# Designing an antibody Fv against an anti-anti-sigma factor

The target is an anti-anti-sigma factor from Streptomycetaceae: MPSRGSAPTPLPVVAARGELDAENLPSLEARIEAATADAPGVVLDISDVTFGDSSFINLLLRIHQATDLRVAGPQPQVERLFRLVGVDALLRIYPTAALAQAVPR

The starting Fv, with each chain numbered sequentially: VH: QVQLVQSGAEVKKPGASVKVSCKASGYTKGLKAMHWVRQAPGQGLEWMGRINQALGTTKYAPRLQDRVTMTRDTSTSTVYMELSSLRSEDTAVYYCARAGYKDRNTPKPFYYWGQGTTVTVSS VL: DVVMTQSPLSLPVTLGQPASISCKSSQSLLNEDGNTYLNWFQQRPGQSPRRLIYKVSNRASGVPDRFSGSGSGTDFTLKISRVEAEDVGVYYCMQATQLTHTFGQGTRLEIK

Co-folded model of the target and the binder:
């Protein structure tokens, strides 16, 4: 459905890629912080993320508590990790960033 | 709306430390970092660093990283900046600043500054 | 760190005339999300700074429309279409694309 001309500004999209762990998560946090400075939430596009450890999971949970976090495009192995840990019941997960942005706040 | 209130003026000797507080009121939820910015007399603005209130993570300006520490108390919505090994060139007004919103439902972002805290380092 | 360079550093202007302030960054301020986090702040004498412009060209709440921002990449401009007496102060650009924020040196606007 096309949006109306008066639709609110869509949430910013921050893309991550590759293997996420304690060494590279601070850079991702910085990009998320910049994007959310003047926005009420964020779409985190993880469609190119191949791995995440407990640091990544903990980051997602902290962001979820702090703002409107929408997670887009988890690869099957990341989605299985989410189910194993149980965060799939808590996080807002979408197949694509575009779908995540289309959902009203 | 968000309001930032800082602790009062300080006079310190060289070599001492100073700890300035910044208390936020109003809608403060979100991934909003509290920044510290200082301004020496007659000089421009110098970014000192920031602390993310939700995540607890910090980043300091490289020139200050050995002497500055930022902490937060989420229960009181207060952030602290501590600068150690003070020198006369640290004499400045110290500001806290951050983005914010009136509430979750408003699309009108603001950028808030504290009133400033004068720190004087004199021998 | 991203170096922000303003010009001019001193800007005397006749009331009612336009003013223009340049800000250049040492590297692109375009973020991976397609936004450019370039801000302009105004500091009136004796006051805390206030934000005029965010994301290059968006006026903050309560900022008169005689203020406008433009630019992309590494080159940015703040314009005041008709300077008023209340516009006296120092203007700073600041980049927030990187976690380490950096300010320009400031441009002092004065009425001549």
């Amino acid at each position: 459905m096309p949006s109306r001309g008066s639709a609110p500004t869509p949430l910013p999209v921050v893309a991550a890629r590759g293997e996420l762990d304690a060494e590279n998560l601070p850079s991702l946090e910085a990009r998320i912080e910049a994007a959310t400075a003047d926005a009420p939430g964020v779409v985190l596009d993880i469609s190119d993320v191949t791995f995440g450890d407990s640091s990544f999971i903990n980051l997602l949970l902290r962001i979820h508590q702090a703002t409107d976090l929408r997670v887009a495009g988890p690869q099957p192995q990341v989605e299985r990790l989410f189910r194993l840990v149980g965060v799939d019941a808590l996080l807002r997960i979408y197949p694509t960033a575009a779908l995540a942005q289309a959902v009203p706040r | 709306q968000v309001q930032l209130v800082q602790s009062g003026a300080e006079v310190k000797k060289p070599g001492a430390s100073v700890k300035v507080s910044c208390k936020a009121s109003g809608y403060t939820k979100g991934l909003k970092a509290m920044h510290w910015v200082r301004q020496a007399p007659g000089q421009g603005l110098e970014w000192m660093g920031r602390i993310n209130q939700a995540l607890g993570t910090t980043k300091y300006a490289p020139r200050l990283q050995d002497r500055v520490t930022m902490t937060r108390d989420t229960s009181t919505s207060t952030v602290y900046m501590e600068l150690s090994s003070l020198r006369s060139e640290d004499t400045a007004v110290y500001y806290c600043a951050r983005a914010g919103y009136k509430d979750r439902n408003t699309p009108k972002p603001f950028y808030y500054w504290g009133q400033g805290t004068t720190v004087t380092v004199s021998s | 760190d991203v170096v922000m360079t303003q010009s001019p550093l001193s800007l005397p202007v006749t009331l009612g005339q336009p003013a223009s302030i340049s800000c250049k960054s040492s590297q692109s301020l375009l973020n991976e999300d397609g936004n450019t986090y370039l801000n302009w702040f105004q500091q009136r004498p004796g006051q805390s700074p206030r934000r005029l412009i965010y994301k290059v060209s968006n006026r903050a709440s309560g900022v008169p429309d005689r203020f406008s921002g433009s630019g992309s990449g590494t080159d940015f401009t703040l314009k005041i279409s008709r300077v008023e007496a209340e516009d006296v102060g120092v203007y700073y650009c600041m980049q927030a694309t990187q976690l380490t924020h950096t300010f320009g040196q400031g441009t002092r606007l004065e009425i001549k």

All structures and binding effects here come from computation rather than measurement.

## Heavy-chain CDR2 and light-chain CDR3

Problem: Heavy-chain Gln53, in CDR2, makes no lasting contact with the target. How does a candidate with Q53P compare with its parent, the starting design?

Solution: It ranks far worse and is dropped. The complex can no longer be modelled with confidence. No direct contact explains this, but proline restricts the backbone and may distort a loop whose other residues do reach the target.

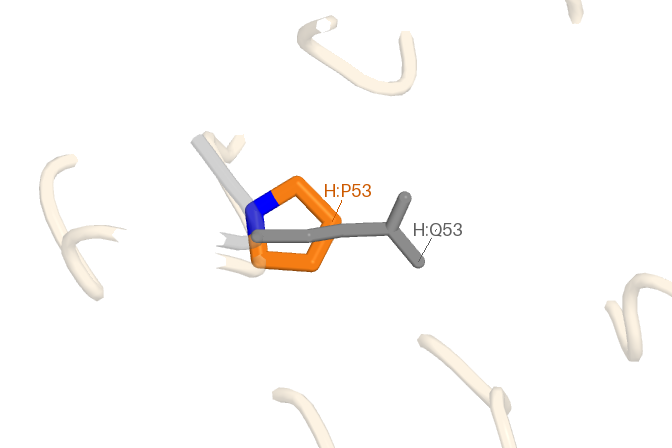
Heavy-chain Q53P, with the old side chain gray and the new one orange; target residues, blue in these close-ups, are too distant to appear here. The close-ups each come from a single predicted structure, whose polar contacts are dashed; a bond that most other predictions lack is treated as absent in the text.

Problem: Heavy-chain Thr57, also in CDR2, only grazes target Glu29. What happens with T57S?

Solution: The candidate ranks better and becomes the parent. Ser57 lightly touches target Glu29 and Glu33. The contacts change too little to give a clear reason, though losing the methyl group may let the hydroxyl settle more easily beside these acids.

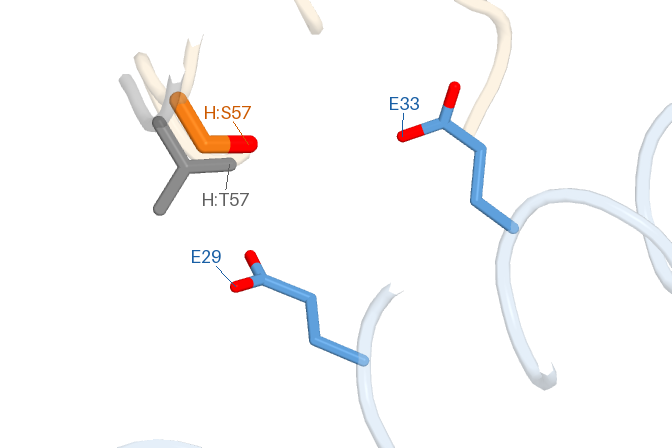
Heavy-chain T57S beside target Glu29 and Glu33.

Problem: Light-chain Leu99, in CDR3, rests against Ala30 on a target helix. What is the effect of L99Y?

Solution: The ranking is far worse, so leucine stays. No reliable binding arrangement emerges. A plausible reason is that tyrosine's long, rigid ring cannot fit where leucine meets the helix.

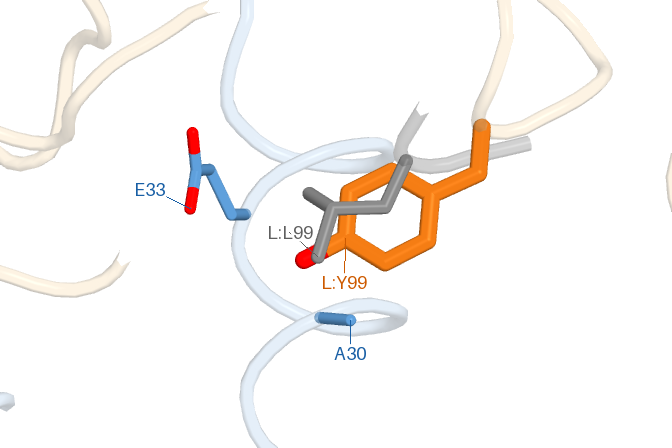
Light-chain L99Y with target Ala30 and Glu33.

Problem: Heavy-chain Asn52, in CDR2, hydrogen-bonds to target Glu33. How does N52F fare?

Solution: This candidate ranks far worse and is discarded. Its position on the target is uncertain. Phenylalanine's side chain cannot donate the hydrogen bond, and it probably crowds a carboxylate that needs polar partners.

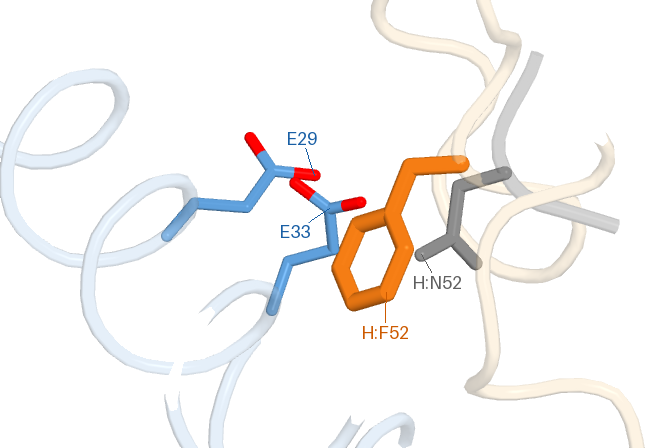
Heavy-chain N52F with target Glu29 and Glu33.

## The CDR1 loops

Problem: Light-chain Asn31, in CDR1, has no consistent partner on the target. N31D keeps its shape and adds a negative charge. Where does the candidate rank?

Solution: It ranks far better, and the new parent carries both this mutation and heavy-chain T57S. Asp31 itself still makes no lasting contact, but light-chain Glu32 gains a salt bridge to target Arg17, and light-chain Asp33 settles against target Val14. Heavy-chain Leu31 trades target Ala66 for Glu33, while heavy-chain Lys32 loses its bond to the target's Thr36 backbone and its packing against Ala37. The benefit seems indirect: the extra charge may position the light-chain loop better against the target's basic patch at Arg17 and Arg31.

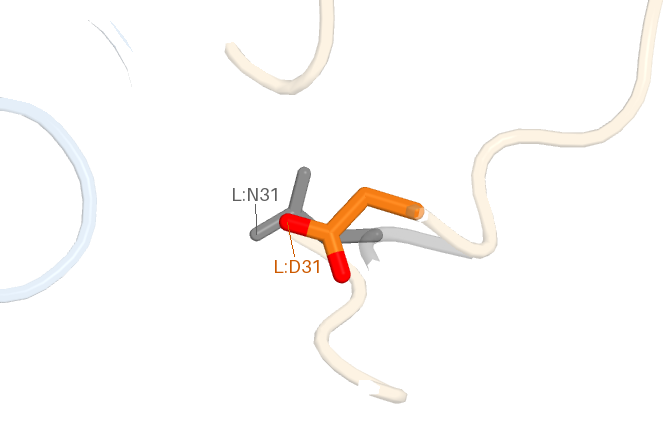
Light-chain N31D, with no target residue near enough to be drawn.

Problem: Heavy-chain Ala33, in CDR1, lies against target Glu33. What does A33D do?

Solution: The candidate ranks worse, and alanine is kept. The new aspartate sits close to the like charge of target Glu33, and the Fv shifts. Heavy-chain Gly30 loses its backbone hydrogen bond with target Ala66, although heavy-chain Lys32 finds bonds to target Ala39 and Thr67. Repulsion between the acids probably drives the move.

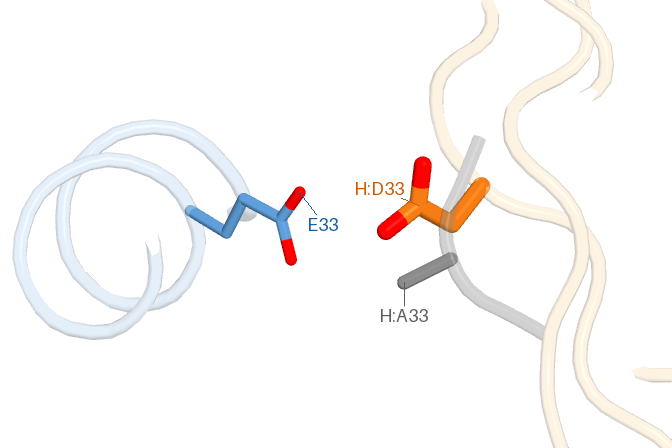
Heavy-chain A33D next to target Glu33.

Problem: Light-chain Glu32, in CDR1, forms salt bridges with target Arg17 and Arg31 and also lies along the latter. How does E32Y compare?

Solution: It ranks far worse than the parent and is rejected. The prediction offers no dependable placement for the Fv. Tyrosine is neutral and bulky, so the likely cost is the loss of charge pairing with the arginines.

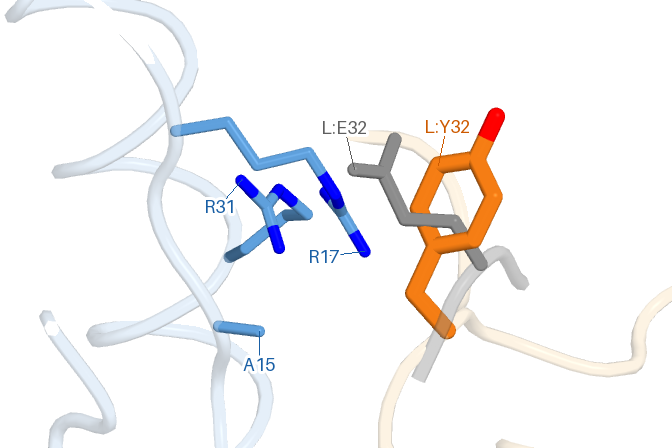
Light-chain E32Y, overlaid on the parent's pose, with target Ala15, Arg17 and Arg31.

## The CDR3 loops

Problem: Light-chain His101, in CDR3, has no persistent contact with the target. What follows from H101S?

Solution: The ranking is about the same, and the parent stands. Serine does not engage the target either. Elsewhere, heavy-chain Leu31 and Lys32 gain hydrogen bonds around target Thr36 and Ala37, while light-chain Tyr37 loses its bond to target Ala35. The histidine appears to contribute little.

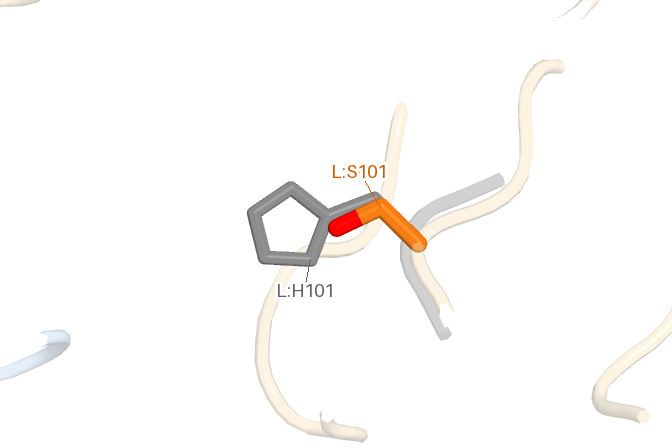
Light-chain H101S, with no target residue within drawing distance.

Problem: Heavy-chain Tyr101, in CDR3, covers the target loop at Asp38, Ala39 and Pro40 and hydrogen-bonds to the Asp38 backbone. Where does Y101R land?

Solution: It ranks roughly level with the parent and is not carried forward. Arginine retains only the packing against target Pro40, while heavy-chain Lys32 gains bonds to the target backbone at Thr36 and Ala37. These may offset the losses, or tyrosine's contacts may matter less than they appear to.

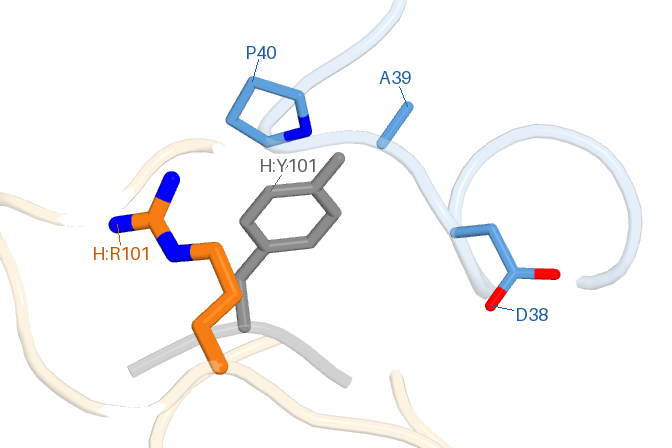
Heavy-chain Y101R with target Asp38, Ala39 and Pro40.

Problem: Heavy-chain Pro109, in CDR3, sits against target Asp38. What is the result of P109A?

Solution: The candidate ranks far worse, so proline remains. No trustworthy model of the complex results. The proline ring probably both shapes CDR3 and supplies a contact surface, and a small alanine offers little in exchange.

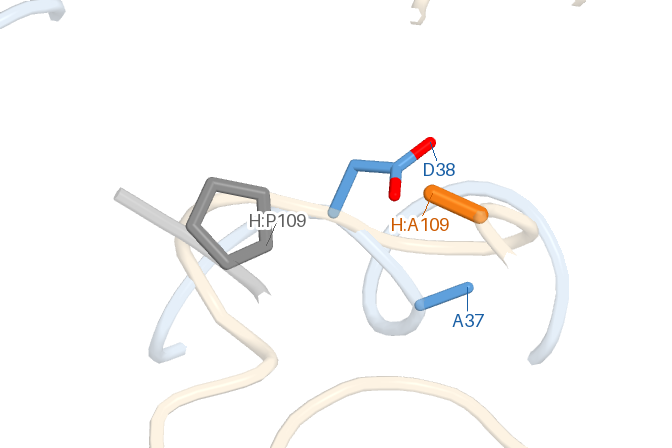
Heavy-chain P109A, superimposed on the parent's pose, with target Ala37 and Asp38.

## Around target Glu33 and Leu59

Problem: Heavy-chain Arg50, in CDR2, lies against target Glu33 and forms a salt bridge with it. How does R50L rank?

Solution: It ranks worse and is set aside. Leucine makes no stable contact, and the hydrogen bonds from heavy-chain Tyr101 and light-chain Tyr37 to the target backbone also disappear. Arginine's reach and positive charge are presumably what suit this position.

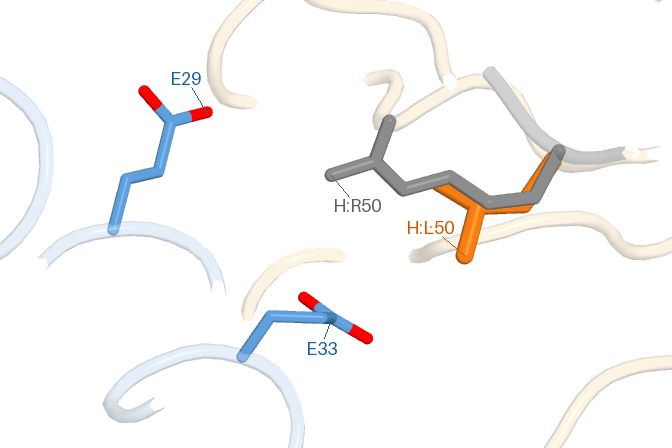
Heavy-chain R50L with target Glu29 and Glu33.

Problem: Heavy-chain Leu55, in CDR2, nestles among target Glu29, Leu59 and Arg62, and its backbone hydrogen-bonds to that arginine. What happens with L55Q?

Solution: The mutation gives a worse ranking and is not kept. Glutamine hydrogen-bonds to target Glu29 and still touches Arg62, but the Leu59 contact and the backbone bond are gone. Heavy-chain Gly30 also loses its bond to target Ala66. The new polar contact apparently cannot replace nonpolar packing between the target's helices.

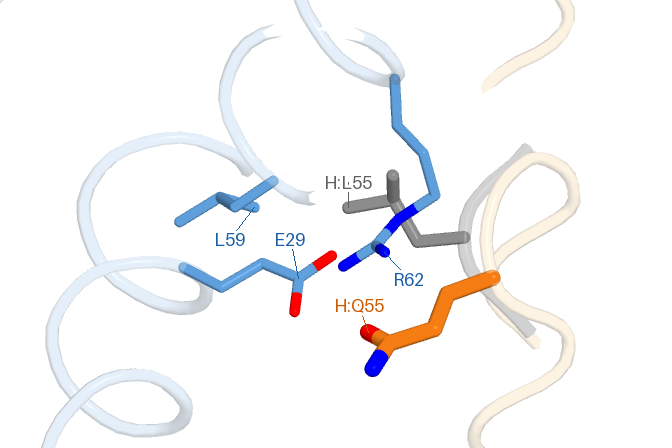
Heavy-chain L55Q among target Glu29, Leu59 and Arg62.

## The target's Asp38 region and the light-chain face

Problem: Heavy-chain Pro109 contacts target Asp38 in the parent. How does a candidate with P109R fare?

Solution: It ranks worse, and the parent is unchanged. Arginine keeps the packing against target Asp38 and adds a hydrogen bond to its backbone. That may explain why the setback is smaller than with alanine, while both results suggest that proline's hold on the loop shape matters.

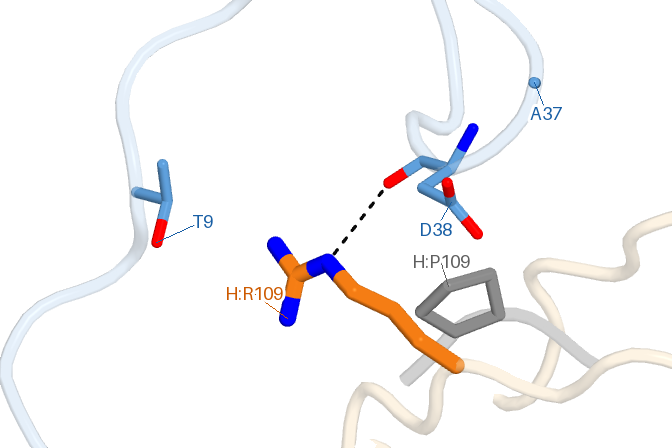
Heavy-chain P109R with target Thr9, Ala37 and Asp38.

Problem: Light-chain Asp33, in CDR1, touches target Val14, hydrogen-bonds to the Ala15 backbone and forms a salt bridge with Arg31. What does D33L do?

Solution: This candidate ranks far worse and is dropped. How it would sit on the target is unresolved. Leucine is of similar size, but its side chain can form neither polar interaction, which probably removes an anchor spanning the target's strand and helix.

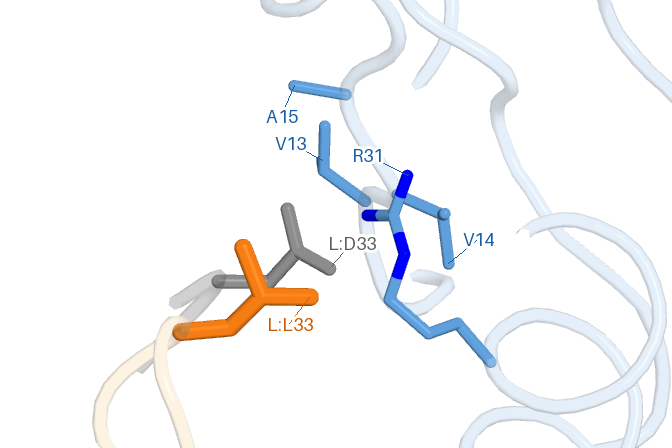
Light-chain D33L with target Val13, Val14, Ala15 and Arg31.

Problem: Light-chain Tyr37, in CDR1, lies over target Ala34 and Ala35 and hydrogen-bonds to the Ala35 backbone. What is the effect of Y37S?

Solution: A far worse ranking leaves tyrosine in place. Serine makes no lasting contact, and the Fv adopts a different pose. Because the target's alanines protrude so little, the binder probably needs a large side chain to reach this part of the helix.

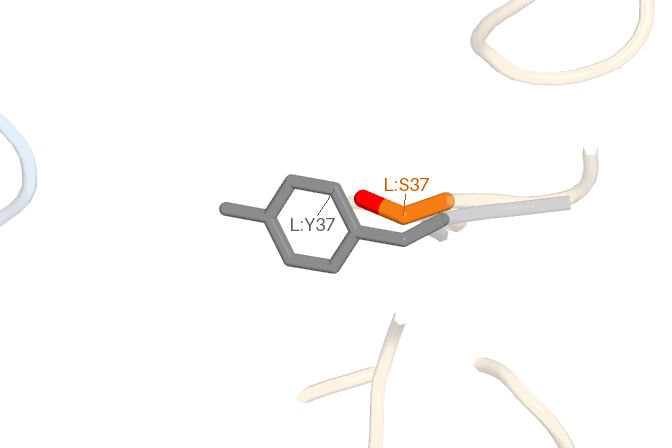
Light-chain Y37S, with the parent overlaid on the new pose and no target residue close enough to show.

Problem: Light-chain Tyr54, a framework residue, leans on target Asp38. How does Y54K compare?

Solution: It ranks worse and is not adopted. Lysine still touches target Asp38, but no salt bridge appears despite the opposite charges. Tyrosine's broad ring likely provides a better packing surface than a flexible charged chain.

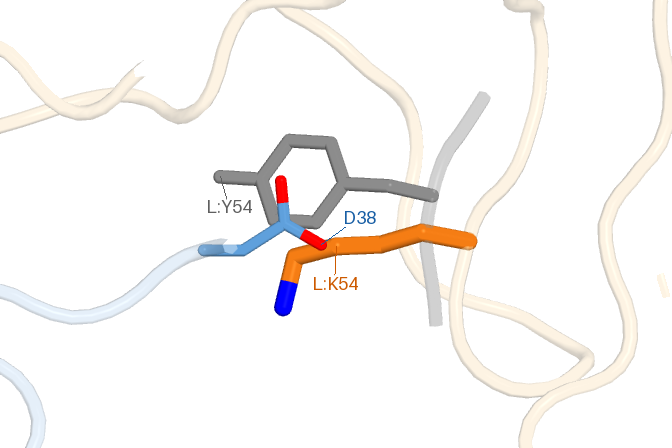
Light-chain Y54K beside target Asp38.

Problem: Heavy-chain Ala99, in CDR3, meets target Ala37. What happens when A99G removes its methyl group?

Solution: The ranking is essentially unchanged, so the parent is retained. Glycine only brushes target Ala37. Heavy-chain Leu31 gives up target Glu33 and gains contacts with Thr36, Ala66 and Thr67. Either the methyl group contributes little or this rearrangement makes up for it.

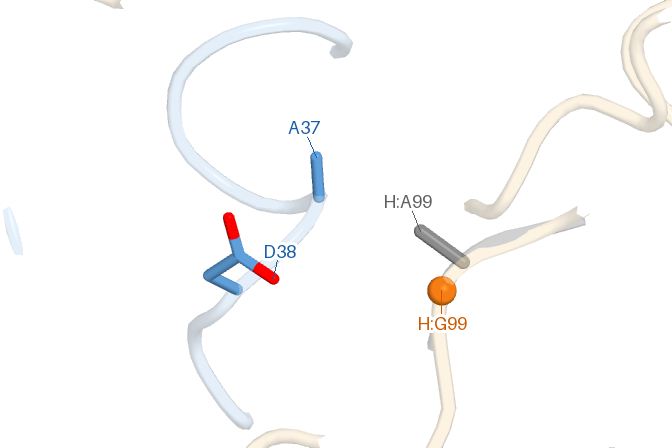
Heavy-chain A99G with target Ala37 and Asp38.

Problem: Light-chain Leu99 rests on target Ala30 in the parent. Where does L99K rank?

Solution: The candidate ranks worse, and leucine stays. Lysine preserves the contact with target Ala30, but that alanine's methyl group offers nothing to a charge. A flexible chain may fit where tyrosine's ring does not, yet the position seems to prefer a medium-sized nonpolar residue.

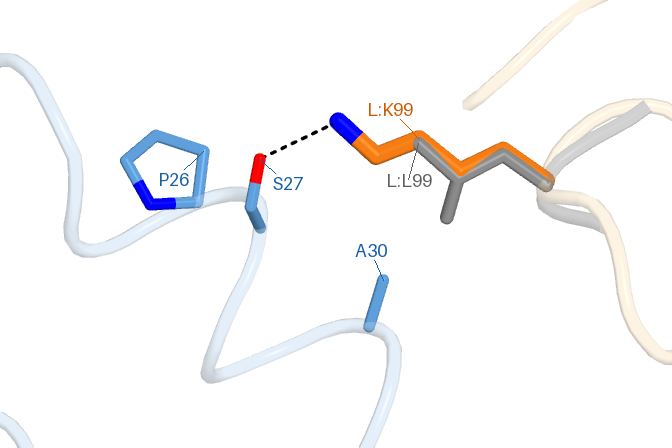
Light-chain L99K with target Pro26, Ser27 and Ala30.

## The whole interface

The best design carries heavy-chain T57S and light-chain N31D. It ranks far better than the start, and its interface is predicted with confidence, including a hydrogen bond from heavy-chain Ser57 to target Glu29.

Its sequence is: VH: QVQLVQSGAEVKKPGASVKVSCKASGYTKGLKAMHWVRQAPGQGLEWMGRINQALGSTKYAPRLQDRVTMTRDTSTSTVYMELSSLRSEDTAVYYCARAGYKDRNTPKPFYYWGQGTTVTVSS VL: DVVMTQSPLSLPVTLGQPASISCKSSQSLLDEDGNTYLNWFQQRPGQSPRRLIYKVSNRASGVPDRFSGSGSGTDFTLKISRVEAEDVGVYYCMQATQLTHTFGQGTRLEIK

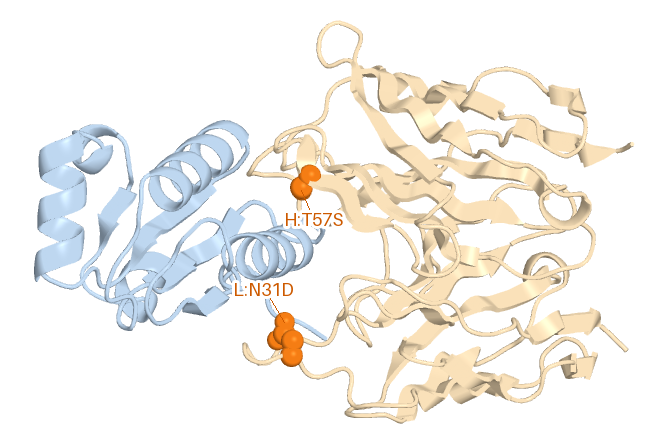
The final complex, with the target pale blue, the binder pale orange, and the side chains changed by heavy-chain T57S and light-chain N31D as orange spheres.

## What this target wants from a binder

The predictions favor an acidic light-chain CDR1 facing target Arg17 and Arg31. Light-chain Glu32 and Asp33 make the salt bridges, and Asp31 appears to help indirectly. Around target Glu29 and Glu33, they favor positive charge and hydrogen-bond donors, supplied by heavy-chain Arg50, Asn52 and a small Ser57.

For packing, they favor leucine at heavy-chain 55, against target Leu59, and at light-chain 99, against target Ala30. Tyrosine suits light-chain 37, over target Ala34 and Ala35, and light-chain 54, beside target Asp38, where heavy-chain Pro109 is also preferred. Heavy-chain positions 99 and 101 and light-chain position 101 look more tolerant, though each is tested with only one replacement.

The changes to avoid, as predicted, are placing an acid against target Glu33, replacing charged or hydrogen-bonding anchors with nonpolar or aromatic groups, and making the packing leucines polar or bulky. The same goes for trading the light-chain contact tyrosines for small or flexible residues, adding proline at heavy-chain 53, or removing it from heavy-chain 109.